Client: The target is methionine--tRNA ligase: MTTKKPLSWAEFERVEMRVGTVVSAEPFPEARNPSYRLLFDFGELGQRKTSAQITDKYSPEELVGRQVVAVVNFPPKQIANMMSECLVLGGIEGKIITLLRPDGVVKNGTRVG

The starting antibody Fv is: VH: EVQLQQSGAELVKPGASVKLSCTASGFSSTYSISHWVKQRPEQGLEWIGRIDLLNGETKYDPKFQGKATITADTSSNSAYLQLSSLTSEDTAVYYCSRGATGTTLQYWGQGTLVTVSA VL: DIQMTQSPSSLSASLGGKVTITCKASQDIQKFLAWYQHKPGKGPRLLIHYTSKLFPGIPSRFSGSGSGRDYSFSISNLEPEDIATYYCLQGFEGATFGGGTKLEIK

Computed backbone of the complex, before any changes:
């Protein structure tokens, strides 16, 4: 049973999701919780920054070159000393986050629907 | 400490098959992509193919279609390369590699020499 | 399928010098390009992934750049330990190695 109101197709389409590739990942000690500062390449959409609490499962070197799915049309948000510009998506199991990725390599900036 | 341990050298006859193994230890579960690479004597590296241990999906270089079969055993964190209908062209060192992204071969085994001789 | 043309096939350089190796892909590979070092008797070693990003533990005298179909790799301040064969690898569709470059230091 869902816990939210029914969704319209128009509401779903307002969420702009794209495939990006992690360009860099580094510790983000200014953040309240253990996090990485991430930079993504979204191809023609340019590069975007975010933070993510994924240190339990991932090391920085295994993130670089990994493709992810992210929401790219949130307004920028200040997180500690960084401006977050997208939301990376993952499966949430308690505090463990497992990143979503495309099943095969696709062009950066590819729309997700 | 991450480690990829490959099976020992093989001496086999033409027409036979061989199955090589590669067992990973110390890797996080995110290192789920296992690759195989061939290097003939005094020649360059050739990518054979890969398997994603999470879903069993394989991809091969077209040159190795029908020659190579890549399988995995997630419970032992192992990958296997089977080579069929062996000829002298299959004499080579075979490397396994493990990656997290599917786009790079991040860690490598020591290599296994296969010698095909009558 | 994607072909990788690596140049030169061999080169010789002096200690402390700089060398540059290039790879050209048969199509746009979206920066999914890595560089490997291979020494006899050992497995290859990843140096650079995603065109320009150093793998952990790799000295900054190794560098890479490029986009689209055209990529280059440089080693500055050459040391004796850099004697090896170097390979590019595209990872956009399957994987394809370049032909390799044997580096000698005189």
């Amino acid at each position: 049973m869902t816990t939210k109101k029914p969704l319209s197709w128009a509401e779903f389409e307002r969420v702009e999701m794209r495939v990006g590739t992690v360009v860099s990942a580094e510790p983000f000690p200014e953040a309240r919780n253990p996090s990485y500062r991430l930079l993504f390449d979204f191809g023609e959409l340019g590069q975007r920054k975010t933070s993510a609490q994924i240190t339990d499962k991932y090391s920085p070197e295994e993130l670089v070159g990994r493709q992810v799915v992210a929401v790219v049309n949130f307004p920028p948000k200040q997180i500690a000393n960084m401006m977050s510009e997208c939301l990376v998506l993952g499966g949430i199991e308690g505090k463990i986050i497992t990143l979503l990725r495309p099943d095969g390599v696709v062009k950066n900036g590819t729309r997700v629907g | 400490e991450v480690q990829l341990q490959q099976s020992g050298a093989e001496l086999v006859k033409p027409g036979a098959s061989v199955k090589l193994s590669c067992t990973a230890s110390g890797f996080s579960s995110t290192y789920s992509i296992s690759h195989w690479v061939k290097q003939r004597p005094e020649q360059g590296l050739e990518w054979i193919g890969r398997i994603d241990l999470l879903n069993g999906e394989t991809k091969y270089d077209p040159k190795f279609q029908g020659k190579a079969t890549i399988t995995a055993d997630t419970s032992s964190n192992s990958a296997y390369l089977q080579l069929s209908s062996l000829t002298s062209e299959d004499t080579a060192v075979y490397y396994c590699s493990r990656g997290a992204t599917g786009t790079t071969l991040q860690y490598w085994g020591q290599g296994t020499l296969v010698t095909v001789s009558a | 399928d994607i072909q990788m043309t690596q140049s030169p096939s061999s080169l010789s350089a002096s200690l402390g010098g700089k060398v540059t190796i290039t790879c050209k892909a048969s199509q746009d590979i979206q920066k999914f390009l890595a560089w490997y070092q291979h020494k006899p008797g050992k497995g290859p070693r990843l140096l650079i992934h995603y065109t320009s990003k150093l793998f952990p533990g790799i000295p900054s005298r190794f560098s890479g750049s490029g986009s689209g179909r055209d990529y280059s790799f440089s080693i500055s301040n050459l040391e004796p330990e850099d004697i090896a064969t170097y390979y590019c690898l595209q990872g956009f569709e399957g994987a394809t190695f370049g032909g390799g470059t044997k580096l000698e230091i005189k």

Consultant: The structures are modeled, so every binding effect is a prediction rather than a measurement.

Client: Numbering each chain sequentially, take heavy-chain Ser32Tyr/Ala100Ser/Gly102Tyr. Ser32 grazes target Arg101, Ala100 contacts target Glu62 and Arg66, and Gly102 has no steady partner. Good idea or bad idea?

Consultant: Good idea: predicted affinity rises, making this the running best. Both tyrosines meet target Arg101, and Tyr102 also covers target Asp103, Gly104 and Val105. Ser100 adds a hydrogen bond to target Glu62's backbone. Filling unused space probably helps, though no replacement earns the credit alone.

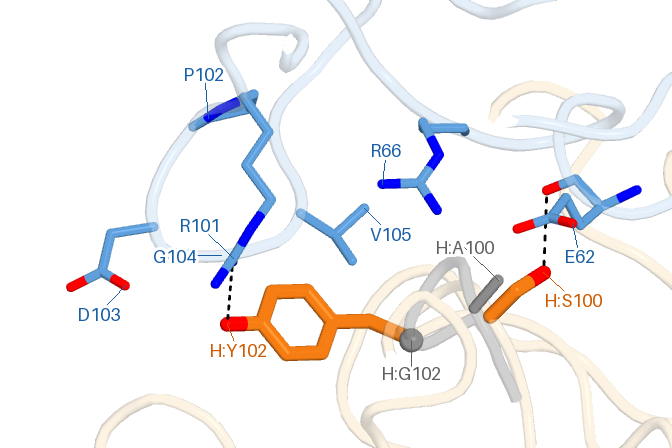
Heavy-chain Ala100Ser/Gly102Tyr, old side chains gray and new ones orange, with target residues including Glu62, Arg66 and Arg101 in blue. Only one of the repeated predictions is pictured each time, with dashes for its possible hydrogen bonds; a bond that most other predictions lack is treated as absent in the text.

Client: Heavy-chain Ser28 now only brushes target Glu62. Is Ser28Lys harmful or helpful?

Consultant: Helpful, by prediction, and it carries forward. Lys28 forms a salt bridge with target Glu62 and a hydrogen bond to target Lys57's backbone. Its reach and positive charge likely suit this acidic spot.

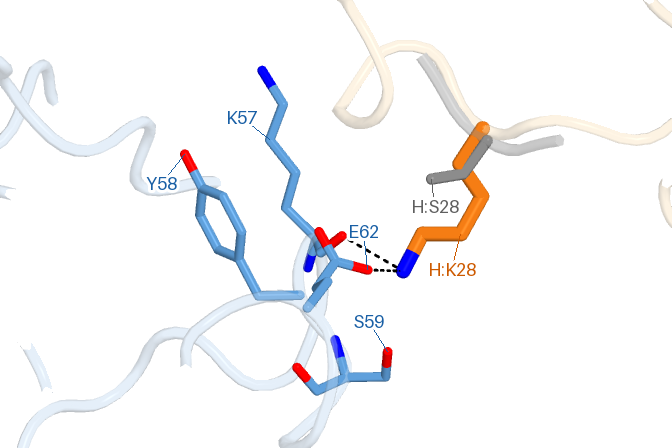
Heavy-chain Ser28Lys beside target Lys57 and Glu62.

Client: Gain, loss or no change from heavy-chain Lys28Ser/Tyr32Pro/Ser100Ala? The outgoing residues hold target Lys57, Glu62, Arg66 and Arg101.

Consultant: A large predicted loss. Positions 28 and 32 disengage, and Ala100 only skims the target. This undoes earlier replacements, and proline may also distort the loop.

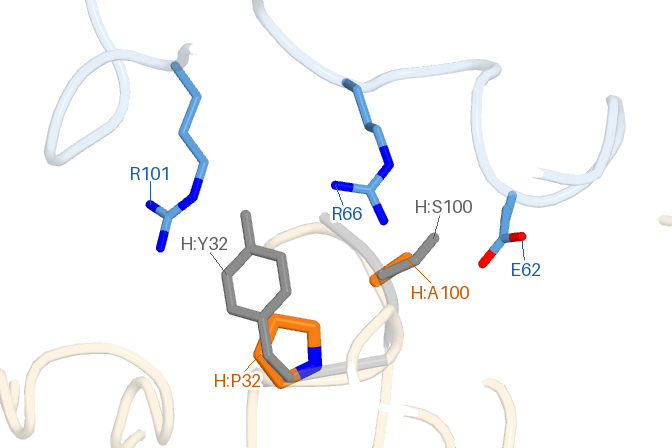
Heavy-chain Tyr32Pro/Ser100Ala with target Glu62, Arg66 and Arg101.

Client: Is heavy-chain Lys28Glu with light-chain Gln30Glu an upgrade? Lys28 pairs with target Glu62, while Gln30 touches target Lys107 and Asn108.

Consultant: No, it's a steep predicted downgrade, with no reliable binding arrangement. Repulsion between Glu28 and target Glu62 is plausible, but the light-chain replacement could contribute.

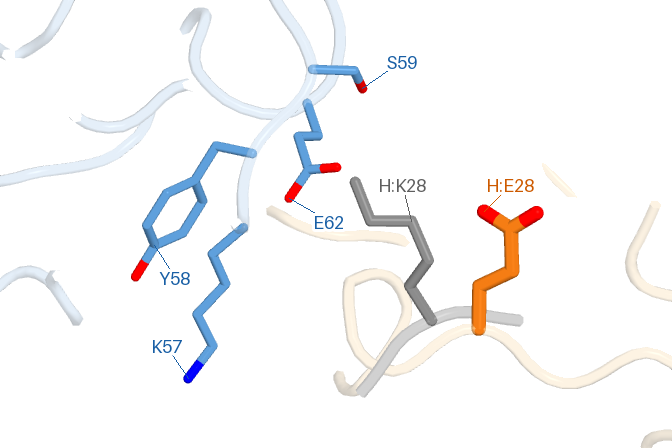
Heavy-chain Lys28Glu, overlaid on the earlier pose, near target Lys57 and Glu62.

Client: Heavy-chain Thr101 rests against target Gly65 and Arg66. Light-chain Phe32 covers target Thr21, Gln67 and Val105, the last grazed by light-chain Gly91. Does heavy-chain Thr101Asp with light-chain Phe32Asn/Gly91Phe outperform the running best?

Consultant: No, it's predicted to underperform badly, and its placement is uncertain. Losing an aromatic surface, burying a charge or crowding a glycine site could each be responsible.

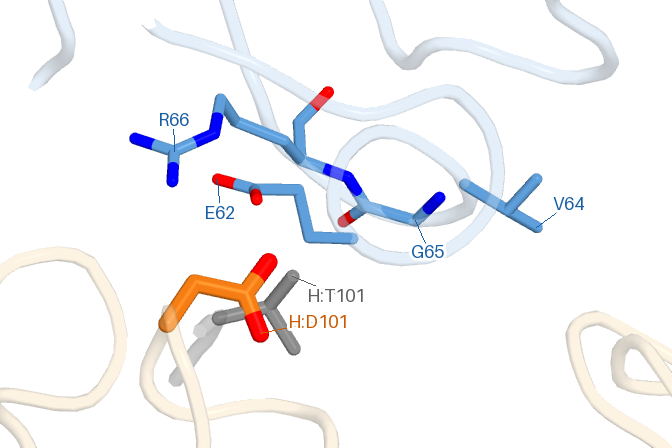
Heavy-chain Thr101Asp, overlaid on the earlier pose, near target Gly65 and Arg66.

Client: Light-chain Lys53 lies against target Val23 and Val64, and light-chain Pro56 against target Glu61. Lys53Arg/Pro56Lys: good idea or bad idea?

Consultant: Good idea: computed affinity rises, and this becomes the running best. Both positions keep their packing, while Arg53 hydrogen-bonds to target Val23's backbone and Lys56 forms a salt bridge with target Glu61. Either addition could explain the gain.

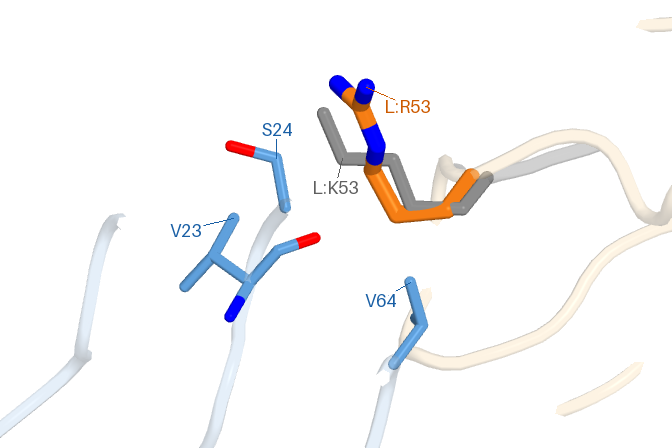
Light-chain Lys53Arg with target Val23, Ser24 and Val64.

Client: Is heavy-chain Asp52Lys/Asn55His/Thr103Ser harmful or helpful? Asp52 pairs with target Arg101 near target Asp103, Asn55 hydrogen-bonds to that Asp103, and Thr103 touches target Val105.

Consultant: Very harmful in the prediction, which yields no dependable complex. Lys52 would put a positive charge by target Arg101, a likely cause, though it isn't tested alone.

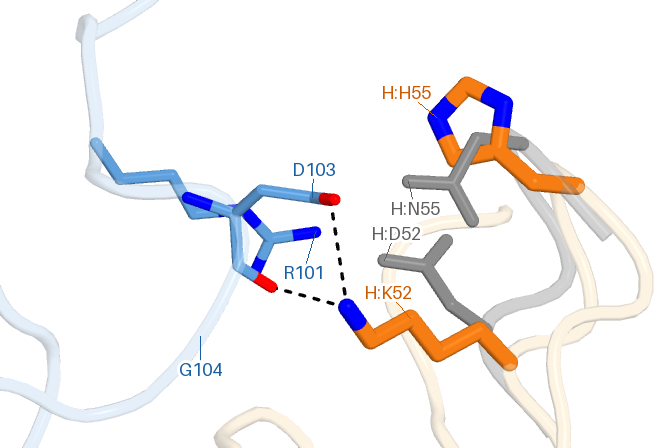
Heavy-chain Asp52Lys/Asn55His with target Arg101, Asp103 and Gly104.

Client: Gain, loss or no change from heavy-chain Asp52Thr/Tyr102His with light-chain Arg53Ile? Asp52 and Tyr102 both engage target Arg101, and Arg53 holds target Val23 and Val64.

Consultant: A predicted loss. Thr52 loses the salt bridge, His102 makes only glancing contact, and Ile53 keeps just target Val64. The cost may be spread across these sites.

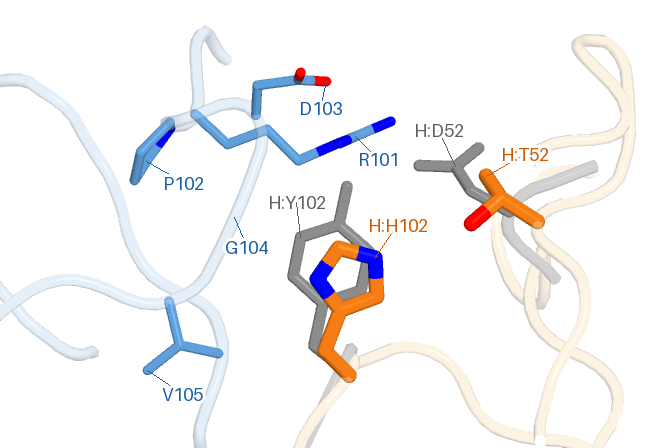
Heavy-chain Asp52Thr/Tyr102His along target Arg101 through Val105.

Client: Is heavy-chain Thr101Leu/Thr103Ser an upgrade? These threonines sit against target Gly65, Arg66 and Val105.

Consultant: No, it's a large modeled downgrade. Leu101 keeps the same partners, but Ser103 hardly reaches the target, and heavy-chain Ser100 loses its packing against target Glu62 and its backbone bond to target Arg66. The branched threonines may help shape this loop.

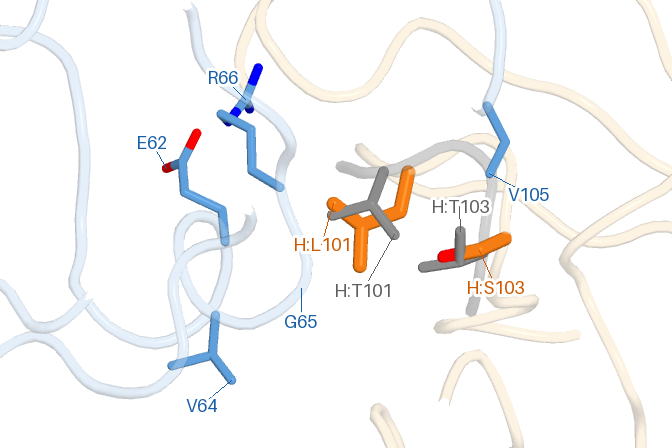
Heavy-chain Thr101Leu/Thr103Ser with target Gly65, Arg66 and Val105.

Client: Light-chain His49, in the framework, touches target Val64. Does the His49Asn candidate outperform the running best?

Consultant: No, they're predicted to perform alike, so histidine stays. Asn49 keeps the contact and adds a hydrogen bond to target Val64's backbone, which may merely repay the cost of shedding water.

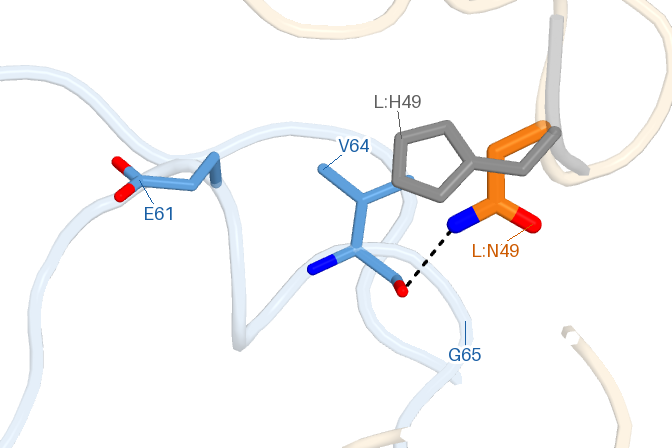
Light-chain His49Asn with target Glu61, Val64 and Gly65.

Client: Heavy-chain Thr30Lys/Tyr102Ile with light-chain Lys31Glu: good idea or bad idea? Thr30 contacts target Lys57, Tyr58 and Glu62, Tyr102 reaches from target Arg101 to Val105, and Lys31 brushes target Asp41.

Consultant: Bad idea; predicted binding drops sharply, without a trustworthy pose. Besides removing the tyrosine ring, this may set like charges against target Lys57 and Asp41.

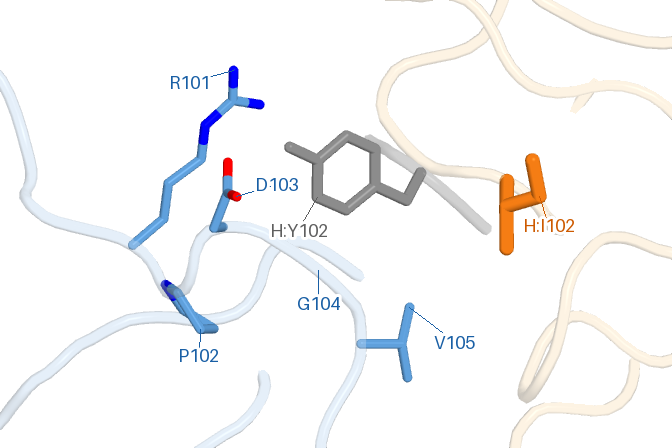
Heavy-chain Tyr102Ile along target Arg101 through Val105.

Client: Heavy-chain Tyr31 leans on target Glu62. Is Tyr31Asp harmful or helpful?

Consultant: Very harmful, as modeled. Asp31 gains a salt bridge with target Arg66, but heavy-chain Lys28 loses its bonds to target Lys57 and Glu62. The new pairing seems to shift the loop, costing more than it brings.

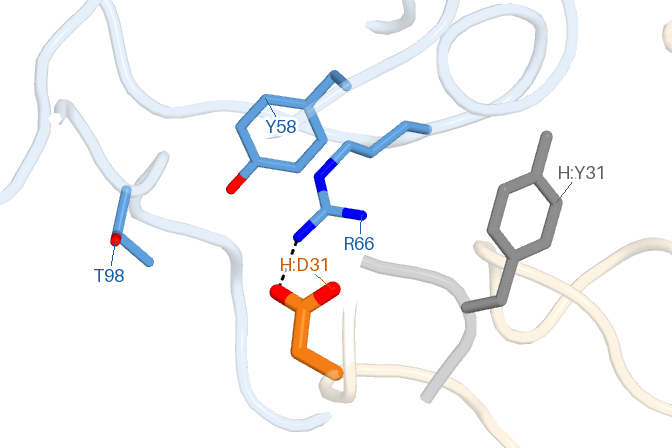
Heavy-chain Tyr31Asp, with the old binder overlaid on the new pose, near target Tyr58, Arg66 and Thr98.

Client: Gain, loss or no change from heavy-chain Tyr31Leu/Tyr102Ala? These rings cover target Glu62 and the target loop around Gly104.

Consultant: A large computed loss. Leu31 only grazes target Glu62, and Ala102 scarcely reaches target Val105. Smaller aliphatic side chains apparently can't supply the same broad contact.

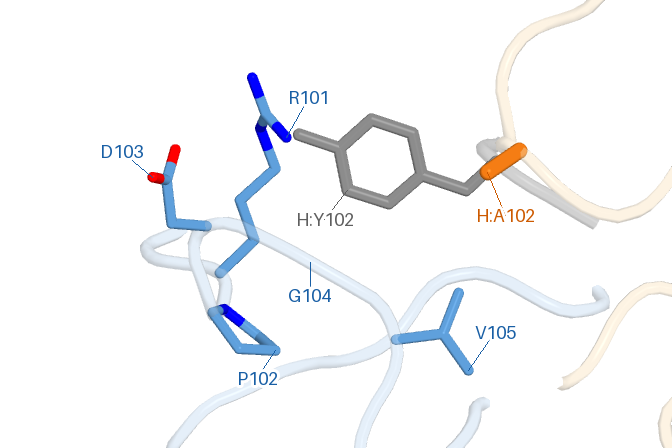
Heavy-chain Tyr102Ala along target Arg101 through Val105.

Client: Is heavy-chain Glu57His/Ser100Leu with light-chain Phe92Arg an upgrade? Glu57 sits near target Asp103, Ser100 bonds to target Glu62 and Arg66, and Phe92 covers target Val105 and Lys107.

Consultant: No, it's a major predicted downgrade, despite removing a like-charge pairing. Leu100 meets target Tyr58 and Glu62 without serine's hydrogen bonds, Arg92 trades packing for a bond to target Val105's backbone, and heavy-chain Lys28 loses its salt bridge. Bulk at position 100 may displace its neighbors.

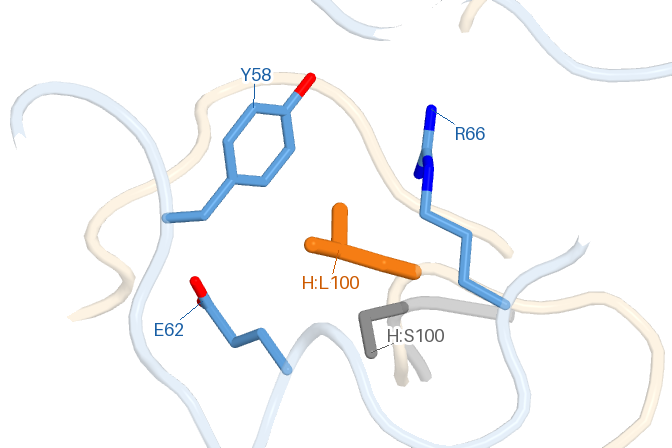
Heavy-chain Ser100Leu with target Tyr58, Glu62 and Arg66.

Client: Heavy-chain Tyr102 hydrogen-bonds to target Arg101 and lies over target Asp103 through Val105. Does Tyr102Trp outperform the running best?

Consultant: No, it's expected to underperform. Trp102 covers that loop but loses the hydrogen bond, while heavy-chain Asn55 and Thr103 lose their holds on target Asp103 and Val105. Tyrosine's size and hydroxyl probably both matter.

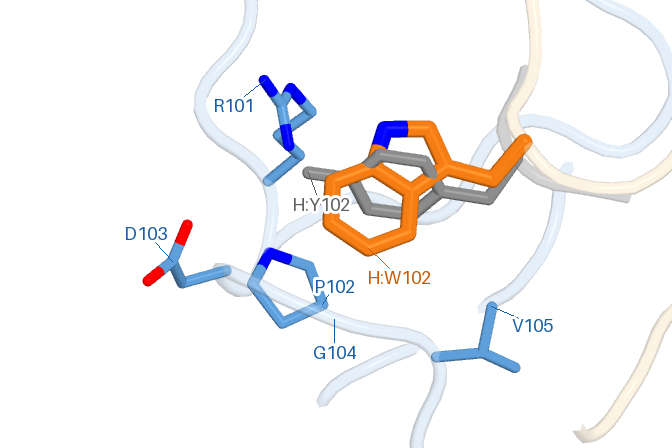
Heavy-chain Tyr102Trp along target Arg101 through Val105.

Client: Which candidate is best overall?

Consultant: The one carrying heavy-chain Ser28Lys/Ser32Tyr/Ala100Ser/Gly102Tyr and light-chain Lys53Arg/Pro56Lys. It has a confidently modeled interface and is predicted to bind far better than the start.

Its sequence is: VH: EVQLQQSGAELVKPGASVKLSCTASGFKSTYYISHWVKQRPEQGLEWIGRIDLLNGETKYDPKFQGKATITADTSSNSAYLQLSSLTSEDTAVYYCSRGSTYTTLQYWGQGTLVTVSA VL: DIQMTQSPSSLSASLGGKVTITCKASQDIQKFLAWYQHKPGKGPRLLIHYTSRLFKGIPSRFSGSGSGRDYSFSISNLEPEDIATYYCLQGFEGATFGGGTKLEIK

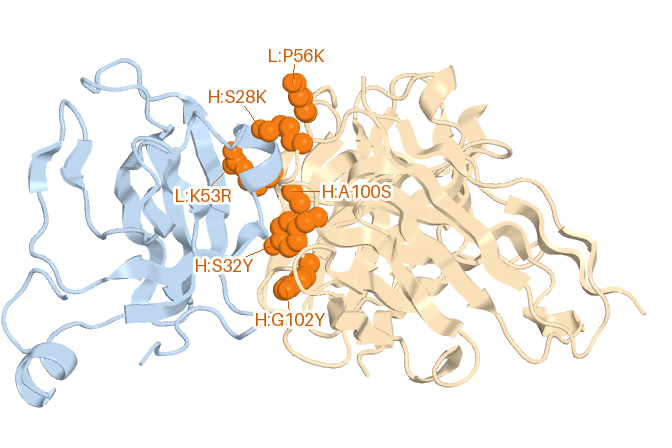
The final complex, target pale blue and binder pale orange, with side chains that differ from the start as orange spheres.

Client: What does this target want from a binder?

Consultant: The predictions favor positive charges facing target Glu62 and Glu61, supplied by heavy-chain Lys28 and light-chain Lys56. Around target Glu62 and Arg66, they favor an aromatic ring at heavy-chain 31 and small polar residues at heavy-chain 30, 100 and 101.

Along target Arg101 through Val105, they favor heavy-chain tyrosines at 32 and 102, acidic Asp52, and polar Asn55 and Thr103. On the light chain, aromatic Phe32, Tyr50 and Phe92 provide packing, while Arg53 reaches the target backbone.

The evidence is cleanest for heavy-chain Lys28, Tyr31 and Tyr102, where single replacements isolate the effect; the rest comes from combined replacements or modeled contacts. The predictions argue against reversing paired charges, stripping aromatic contacts, enlarging heavy-chain 100 or 101, and adding one bond at the expense of its neighbors.